# Substitutions in a minibinder against PrrA

The target was the transcriptional regulatory protein PrrA from Beijerinckia sp. L45.

Target sequence: MELIARIEALLRRPAESRETTLRVGPLELDLIGRTVKRGDRVIDLLPREFRLLEYMMQRSDQVLTRAMLLEEVWNYKFVPATNPVDVHMGRLRHKVDGPDDVPMIHNVRGAGFILRAGP

Starting binder sequence: SMSLEDKIKEALEDIEIVLKIMDELEKNGDISPSEKRYQMRIQRRDLKELIEILKELIEKYKAEQ

Here is the predicted structure of the unmutated complex.
Amino acid sequence: MELIARIEALLRRPAESRETTLRVGPLELDLIGRTVKRGDRVIDLLPREFRLLEYMMQRSDQVLTRAMLLEEVWNYKFVPATNPVDVHMGRLRHKVDGPDDVPMIHNVRGAGFILRAGP
Amino acid sequence: SMSLEDKIKEALEDIEIVLKIMDELEKNGDISPSEKRYQMRIQRRDLKELIEILKELIEKYKAEQ
């Protein structure tokens, strides 16, 4: 009879055990509503930009190479000469790191990019 | 926040990028024919999504006029 109780408990699992919101410092991303804000500022992202930010927030404080981003965000298994990573990263940095904000998205020369909350 | 015009410009730029990558894929001699078909399918999926995004943005832009 304890098996039935265990099954019922699993079915009632709290929503927080199924991650629906990502947070890195002031940056919040809602996976369900597909919305982004930094503090009180709503950030408007196109879908690819949202997926790029989602991936970077999931791996905050990690250096992410262009090859990693191409594969994980674009599903590319080849390296195009036209570089969508740099275009989308430029837009994302401009939108996330406003002129009065402490920068969160950084270029790591020769290695890739990193998202972190602070120093 | 971005204006609708700025969002439309970004969607158009992304469409151009996908079209350029499709041209690069067709010319790529290092990818097997089966992998090229797979990657081309990914480009067509992305293009279709961008077109739907662009349609939605244009309808919102028209509603704001």
């Amino acid at each position: 009879m304890e098996l039935i109780a265990r099954i019922e408990a699993l079915l009632r699992r709290p929503a927080e055990s199924r991650e629906t919101t990502l947070r890195v410092g002031p940056l919040e991303l809602d996976l369900i509503g597909r919305t982004v804000k930094r503090g009180d500022r709503v950030i408007d992202l196109l879908p690819r930009e949202f997926r790029l930010l989602e991936y970077m927030m999931q791996r905050s404080d990690q250096v992410l190479t262009r090859a990693m981003l191409l594969e994980e965000v674009w599903n590319y298994k080849f390296v195009p000469a036209t570089n969508p990573v740099d275009v989308h990263m430029g837009r994302l940095r401009h939108k996330v790191d406003g002129p009065d904000d402490v920068p969160m998205i950084h270029n790591v020369r020769g290695a890739g990019f990193i998202l972190r909350a602070g120093p | 926040s971005m204006s609708l015009e700025d969002k439309i410009k970004e969607a158009l730029e992304d469409i151009e990028i996908v079209l350029k990558i499709m041209d690069e894929l067709e010319k790529n001699g290092d990818i097997s024919p089966s992998e090229k078909r797979y990657q081309m399918r990914i480009q067509r999926r992305d293009l279709k999504e961008l077109i739907e995004i662009l349609k939605e943005l244009i309808e919102k832009y028209k509603a704001e006029q």

All structures and effects on binding described here were computed, not measured.

## Trial 1: D14E, Q43E and D46E

In the starting binder, D14 bonded with target H88 and R91, Q43 hydrogen-bonded to target Y76, and D46 paired with target R48. Changing all three to glutamate was predicted to stabilize the complex, and the variant became the current lead.

E14 kept both partners and packed against target L46, while E43 formed a salt bridge with target R48 and E46 with target R51. Longer acids probably reached this basic surface better, although the pose also shifted and no substitution was tested alone.

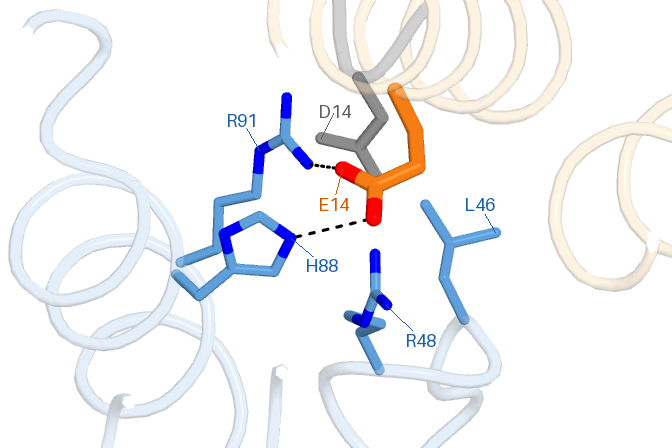
D14E, with the old side chain gray, the new one orange, and target L46, R48, H88 and R91 blue. Each close-up shows one of several predicted models, with close polar atoms joined by dashes; the description keeps to bonds found in a majority of the models.

## Trial 2: A11L, I17A and E49L

Binder A11 grazed target L46, I17 rested on target H88, and binder E49 lay against target P47. The predicted effect of replacing them was strongly negative. The leucines added no contacts, A17 lost its hold, and binder E13 lost its salt bridge to target R91. Thinner packing along the first helix may have contributed.

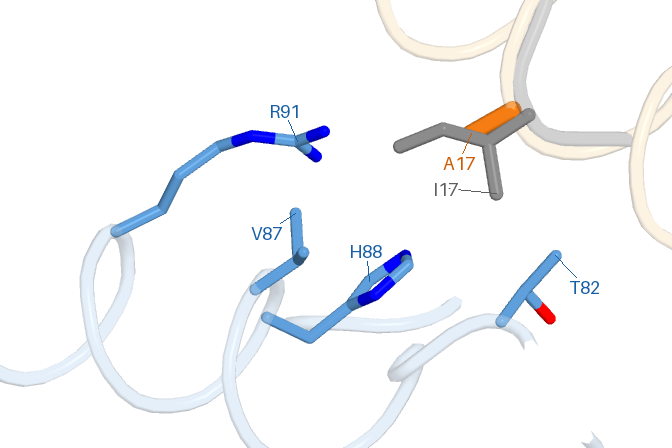
I17A beside target V87, H88 and R91.

## Trial 3: E35P and E46P

Prolines replaced two residues of the binder's second helix: E35, which brushed target N75, and E46, which engaged target R48 and R51. Affinity was expected to fall sharply, and no reliable pose emerged. Proline lacks the amide hydrogen needed for helical hydrogen bonds, so it probably disrupted the helix as well as removing a salt bridge.

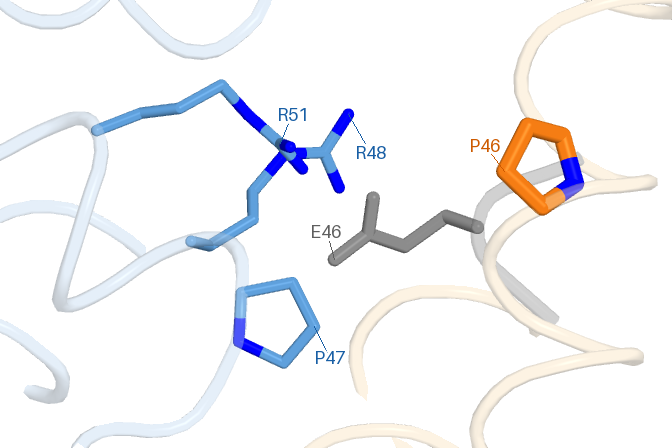
E46P laid onto the earlier pose, near target P47, R48 and R51.

## Trial 4: K20L and E43A

Binder K20 scarcely reached target T82, whereas E43 paired with target R48. These substitutions were predicted to destabilize the complex. L20 packed against T82, but A43 made no lasting contact, and binder E46 switched its salt bridge from target R51 to R48. One acid apparently could not serve both arginines.

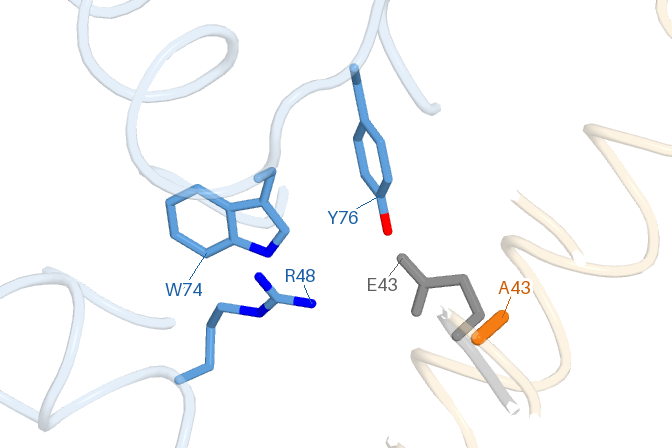
E43A with target R48, W74 and Y76.

## Trial 5: E14D, I21S and Q39E

Binder E14 bonded with target H88 and R91, I21 nestled among target Y76, T82 and P84, and Q39 bonded to the backbone of target N75. Their replacement had a strongly negative predicted effect and left the binding mode uncertain. The starting design had accommodated D14, which made lost hydrophobic bulk at 21 or the new charge at 39 the likelier cause.

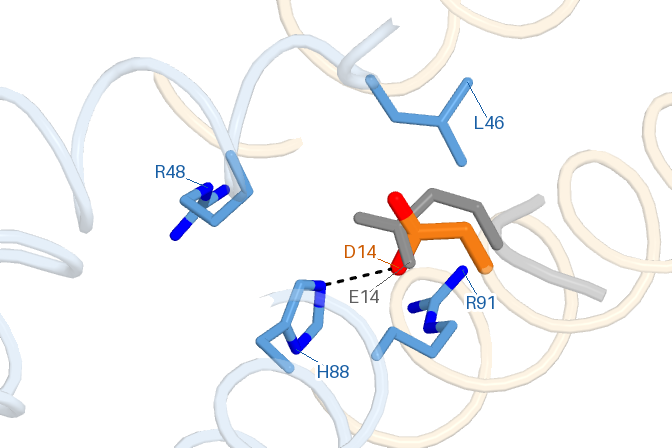
E14D near target L46, H88 and R91.

## Trial 6: E14W and E43F

Aromatic residues replaced binder E14 and E43, the partners of target R91 and R48. The pair was expected to reduce affinity greatly. The binder could not be placed with confidence, plausibly because bulky neutral rings had removed charge pairing from both helices at once.

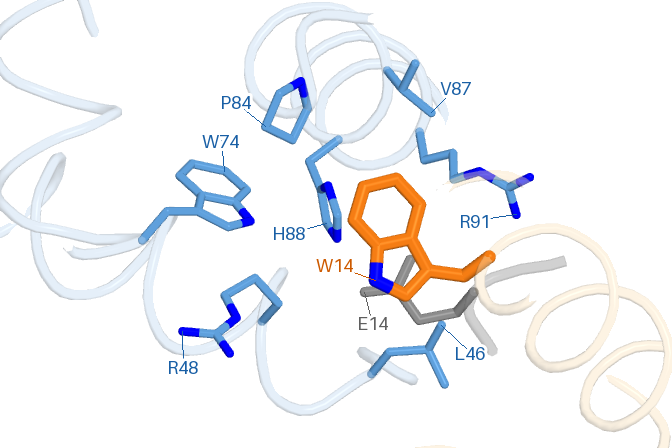
E14W among target L46, R48, W74, H88 and R91.

## Trial 7: M2E and E10F

Binder M2 skimmed target K95. E10 paired with that lysine and packed against target L46, close to the like charge of target E49. The predicted effect was negative. Although E2 gained a salt bridge to K95, F10 made only glancing contacts, suggesting that a bridge from the terminal loop could not replace one from the helix.

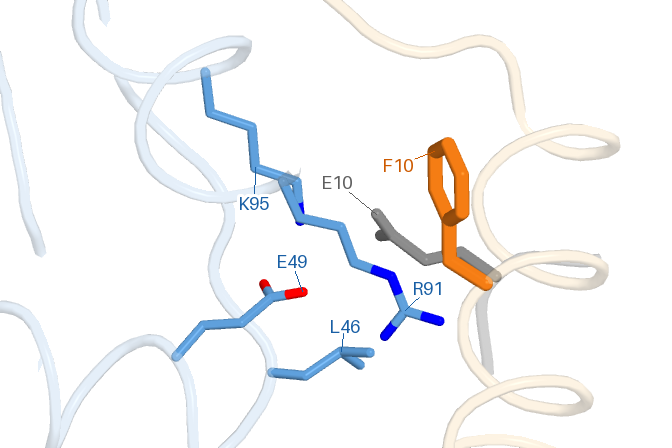
E10F with target L46, E49, R91 and K95.

## Trial 8: M2E and E14N

Binder M2, at the edge of target K95, was changed together with E14, the partner of target H88 and R91. Marked destabilization was predicted. E2 formed no salt bridge this time, and N14 kept a hydrogen bond to H88 but lost the pairing with R91. The charge at 14 therefore seemed to matter beyond hydrogen bonding.

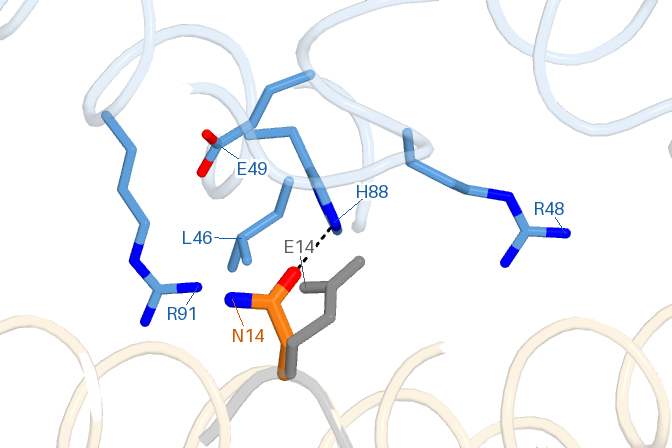
E14N beside target L46, H88 and R91.

## Trial 9: E10R, K20T and N28L

Binder E10 paired with target K95, while K20 and N28 lightly touched target T82 and F78, respectively. The substitutions were expected to reduce affinity. L28 gained packing against F78 and T20 stayed peripheral, but R10 lost the salt bridge and set a positive charge beside target R91. That electrostatic cost probably outweighed the added packing.

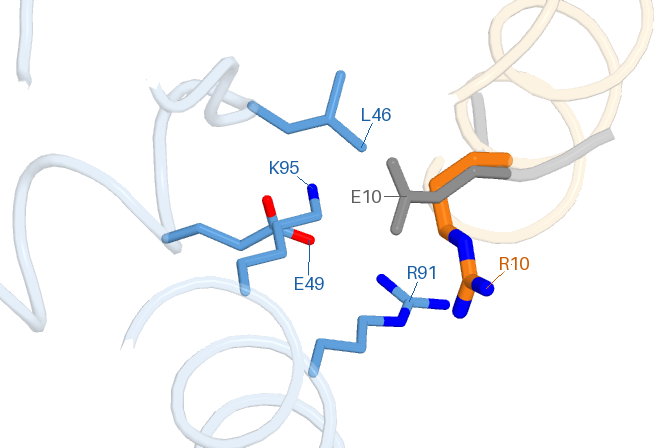
E10R near target L46, E49, R91 and K95.

## Trial 10: E10D, E43I and E46R

Binder E10, E43 and E46 formed salt bridges with target K95, R48 and R51, respectively. Replacing them was predicted to destabilize the complex severely, and no dependable pose was found. D10 preserved its charge, so the likelier fault lay on the second helix, which now offered an isoleucine and an arginine to the target's arginines.

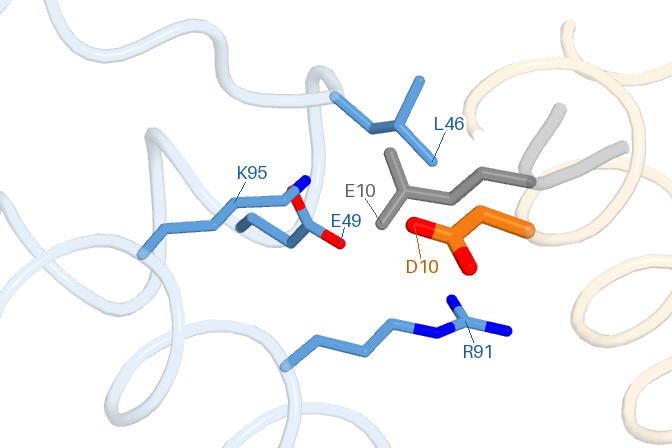
E10D with target L46, E49, R91 and K95.

## Trial 11: Q39N and E43W

Binder Q39 bonded to the backbone of target N75, and E43 paired with target R48. Here the predicted effect was negative. N39 still bonded to N75, and W43 packed against target R48 and W74, but binder E46 again left target R51 for R48. As with alanine, a neutral residue at 43 seemed to leave the basic patch short of an acid.

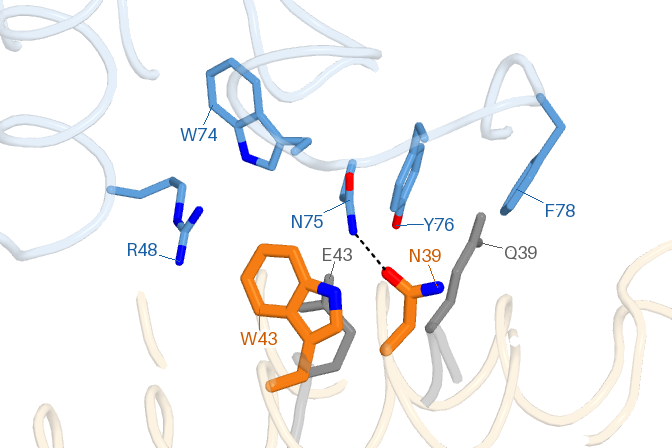
E43W and Q39N beside target R48, W74, N75 and Y76.

## Trial 12: E10Y, I17E and E35L

Binder E10 paired with target K95, I17 lay on target H88, and E35 brushed target N75. A large reduction in affinity was expected. Y10 packed broadly and hydrogen-bonded to target E49, and L35 reached target K77, but E17 only grazed target T82. The new contacts apparently did not repay the lost salt bridge and H88 packing.

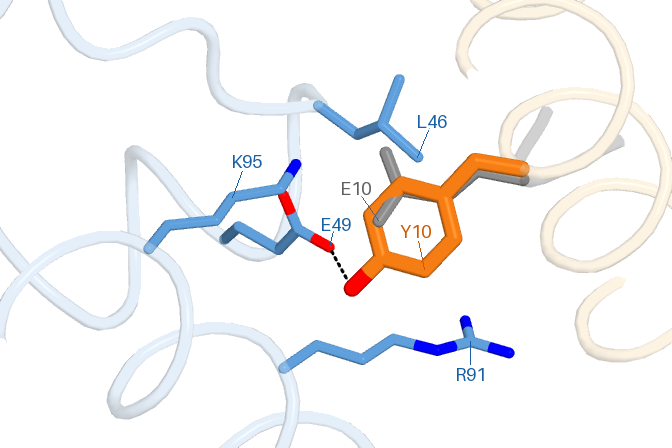
E10Y among target L46, E49, R91 and K95.

## Trial 13: I17T and Q39W

Threonine replaced binder I17, which touched target H88, and tryptophan replaced Q39, which bonded to target N75. Predicted stability was essentially unchanged, and the current lead was retained. T17 hydrogen-bonded to target R91, while W39 kept the backbone bond and packed against target N75, Y76 and F78. Gains at one site may have offset losses at the other.

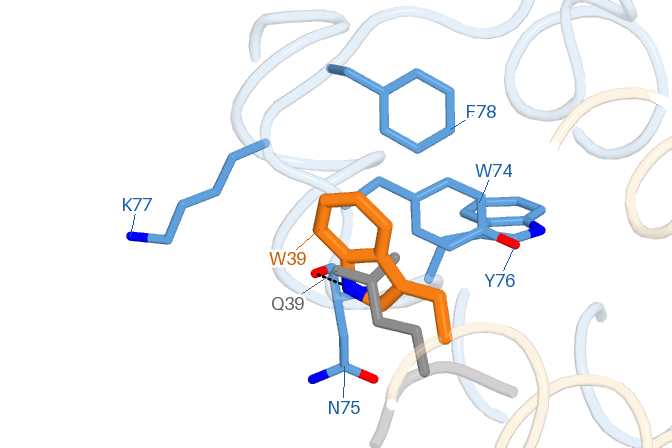
Q39W with target N75, Y76 and F78.

## Trial 14: Y38F and Q39L

Binder Y38 had no persistent contact, and its neighbor Q39 bonded to the backbone of target N75. These substitutions were expected to enhance affinity, and both entered the current lead.

L39 traded the hydrogen bond for packing against target N75, Y76 and F78, while F38 just reached N75. Binder E46 also gained a bond to the backbone of target R48. Leucine probably suited the aromatic target loop, although its share was not isolated.

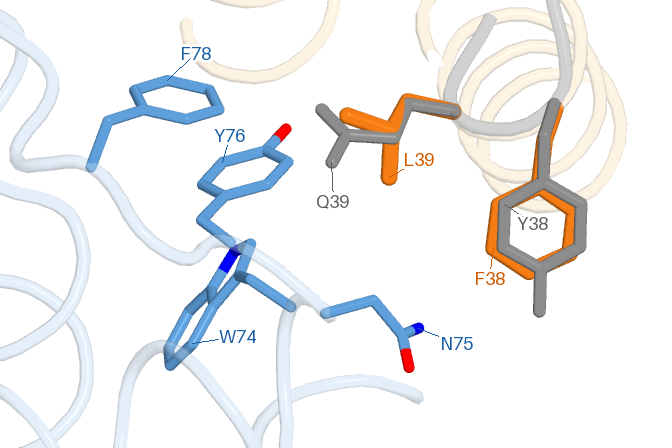
Q39L and Y38F beside target W74, N75, Y76 and F78.

## Trial 15: A11M and E13D

Binder A11 sat at the margin of target L46, and E13 formed a salt bridge with target R91. The predicted effect was strongly negative. M11 packed against L46, but D13 hardly reached R91, and binder E46 lost its backbone bond to target R48. Aspartate may have been too short, or methionine too bulky.

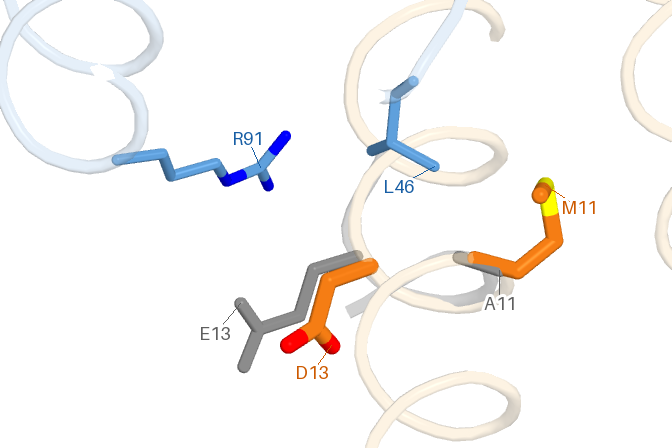
A11M and E13D near target L46 and R91.

## Trial 16: E14A and L39F

Binder E14 engaged target L46, H88 and R91, while L39 covered target N75, Y76 and F78. The variant was predicted to form a less stable complex. F39 retained the aromatic contacts but not N75, and A14 lost both the hydrogen bond and the salt bridge, probably the greater cost.

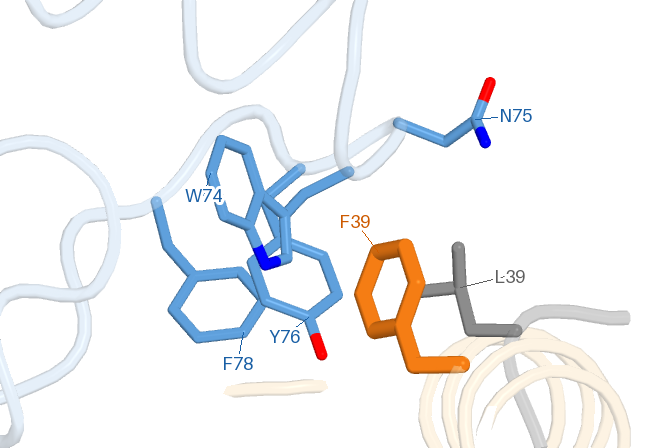
L39F with target N75, Y76 and F78.

## Trial 17: E10R, A11E and E14L

Binder E10 and E14 paired with target K95 and R91, respectively, and A11 grazed target L46. Together the substitutions were expected to reduce affinity. E11 took up a salt bridge to R91 and L14 packed against target V87, but R10 lay near the like charge of R91. Binder K7 and E13 also lost their bridges to target D44 and R91. Relocating an acid apparently could not rebuild the network.

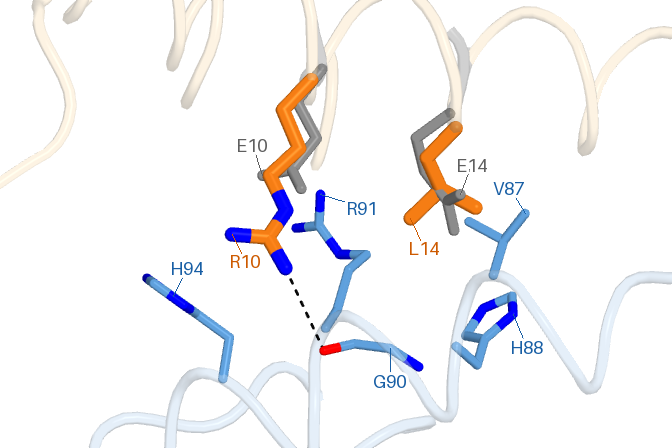
E14L and E10R near target V87, H88, G90 and R91, with the old binder laid onto the new pose.

## Trial 18: E10D and I21L

Binder E10 packed against target L46 and R91 and paired with target K95, while I21 sat among target Y76, T82 and P84. The predicted effect was positive, and the variant became the current lead.

D10 formed salt bridges with both R91 and K95. L21 added target P80 to its contacts, and binder L25 reached Y76. Both substitutions kept their chemical class and probably refined the fit, though neither could be credited alone.

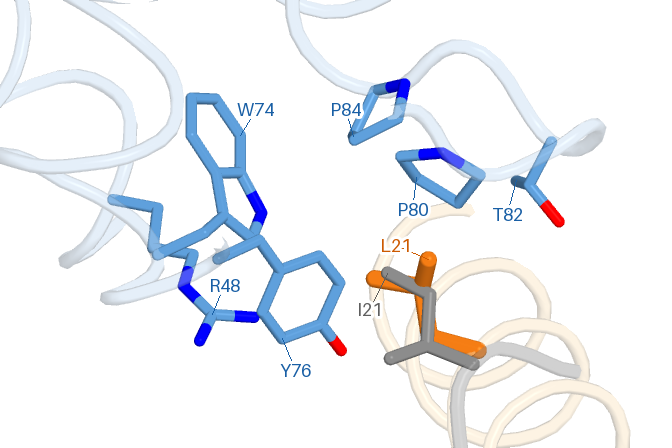
I21L among target Y76, P80, T82 and P84.

## Trial 19: A11Y, E14K and E24L

Binder A11 bordered target L46, E14 bonded with target H88 and R91, and E24 hydrogen-bonded to target A81 and T82. Replacing them was predicted to destabilize the complex greatly, and no trustworthy pose remained. Lysine was probably repelled by R91, and the leucine side chain could not supply the bonds of E24.

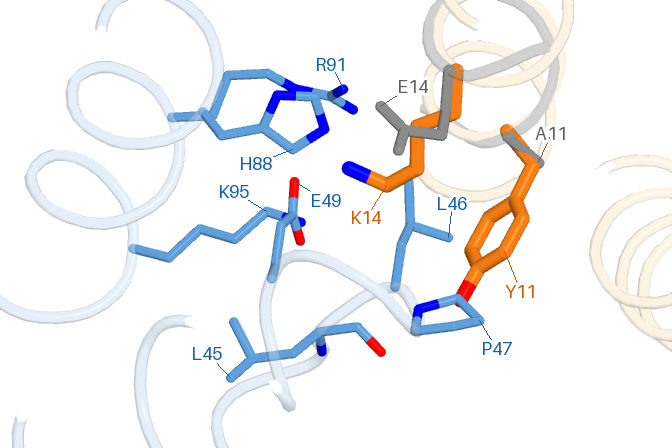
E14K and A11Y laid onto the earlier pose, near target L46, H88 and R91.

## The final design

The best design came from trial 18 and carried E10D, D14E, I21L, Y38F, Q39L, Q43E and D46E. Its interface was modelled with confidence, and its complex was predicted to be far more stable than the starting one.

Final binder sequence: SMSLEDKIKDALEEIEIVLKLMDELEKNGDISPSEKRFLMRIERRELKELIEILKELIEKYKAEQ

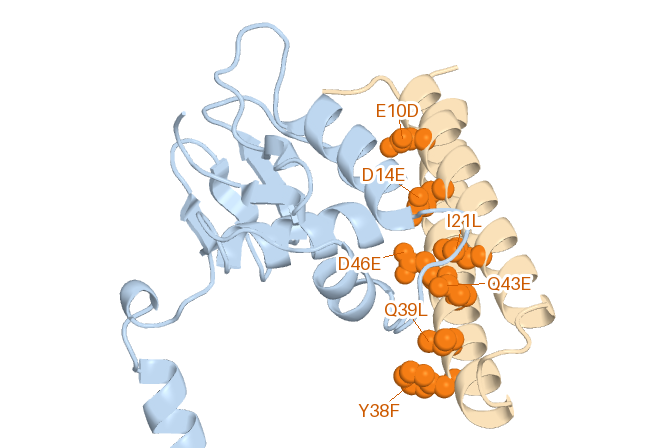
The final complex, with the target pale blue, the binder pale orange, and side chains that differ from the start as orange spheres.

## What PrrA wanted from a binder

The predictions favored acids facing two basic patches. On the binder's first helix, D10 paired with target R91 and K95, and E14 engaged target H88 and R91. On the second, E43 and E46 provided separate partners for target R48 and R51.

Along the target segment from N75 to P84, the favored design used aliphatic side chains, namely binder L21 and L39, supported by L25, I31 and I42. Binder I17 covered target V87 and H88, E24 hydrogen-bonded to target A81 and T82, and K7 paired with target D44.

The predictions disfavored variants with neutral or positive residues at binder positions 10, 14, 43 or 46, prolines in the second helix, or larger side chains at 11. Because substitutions came in groups, these preferences remained inferences, but added packing repeatedly failed to make up for a lost salt bridge.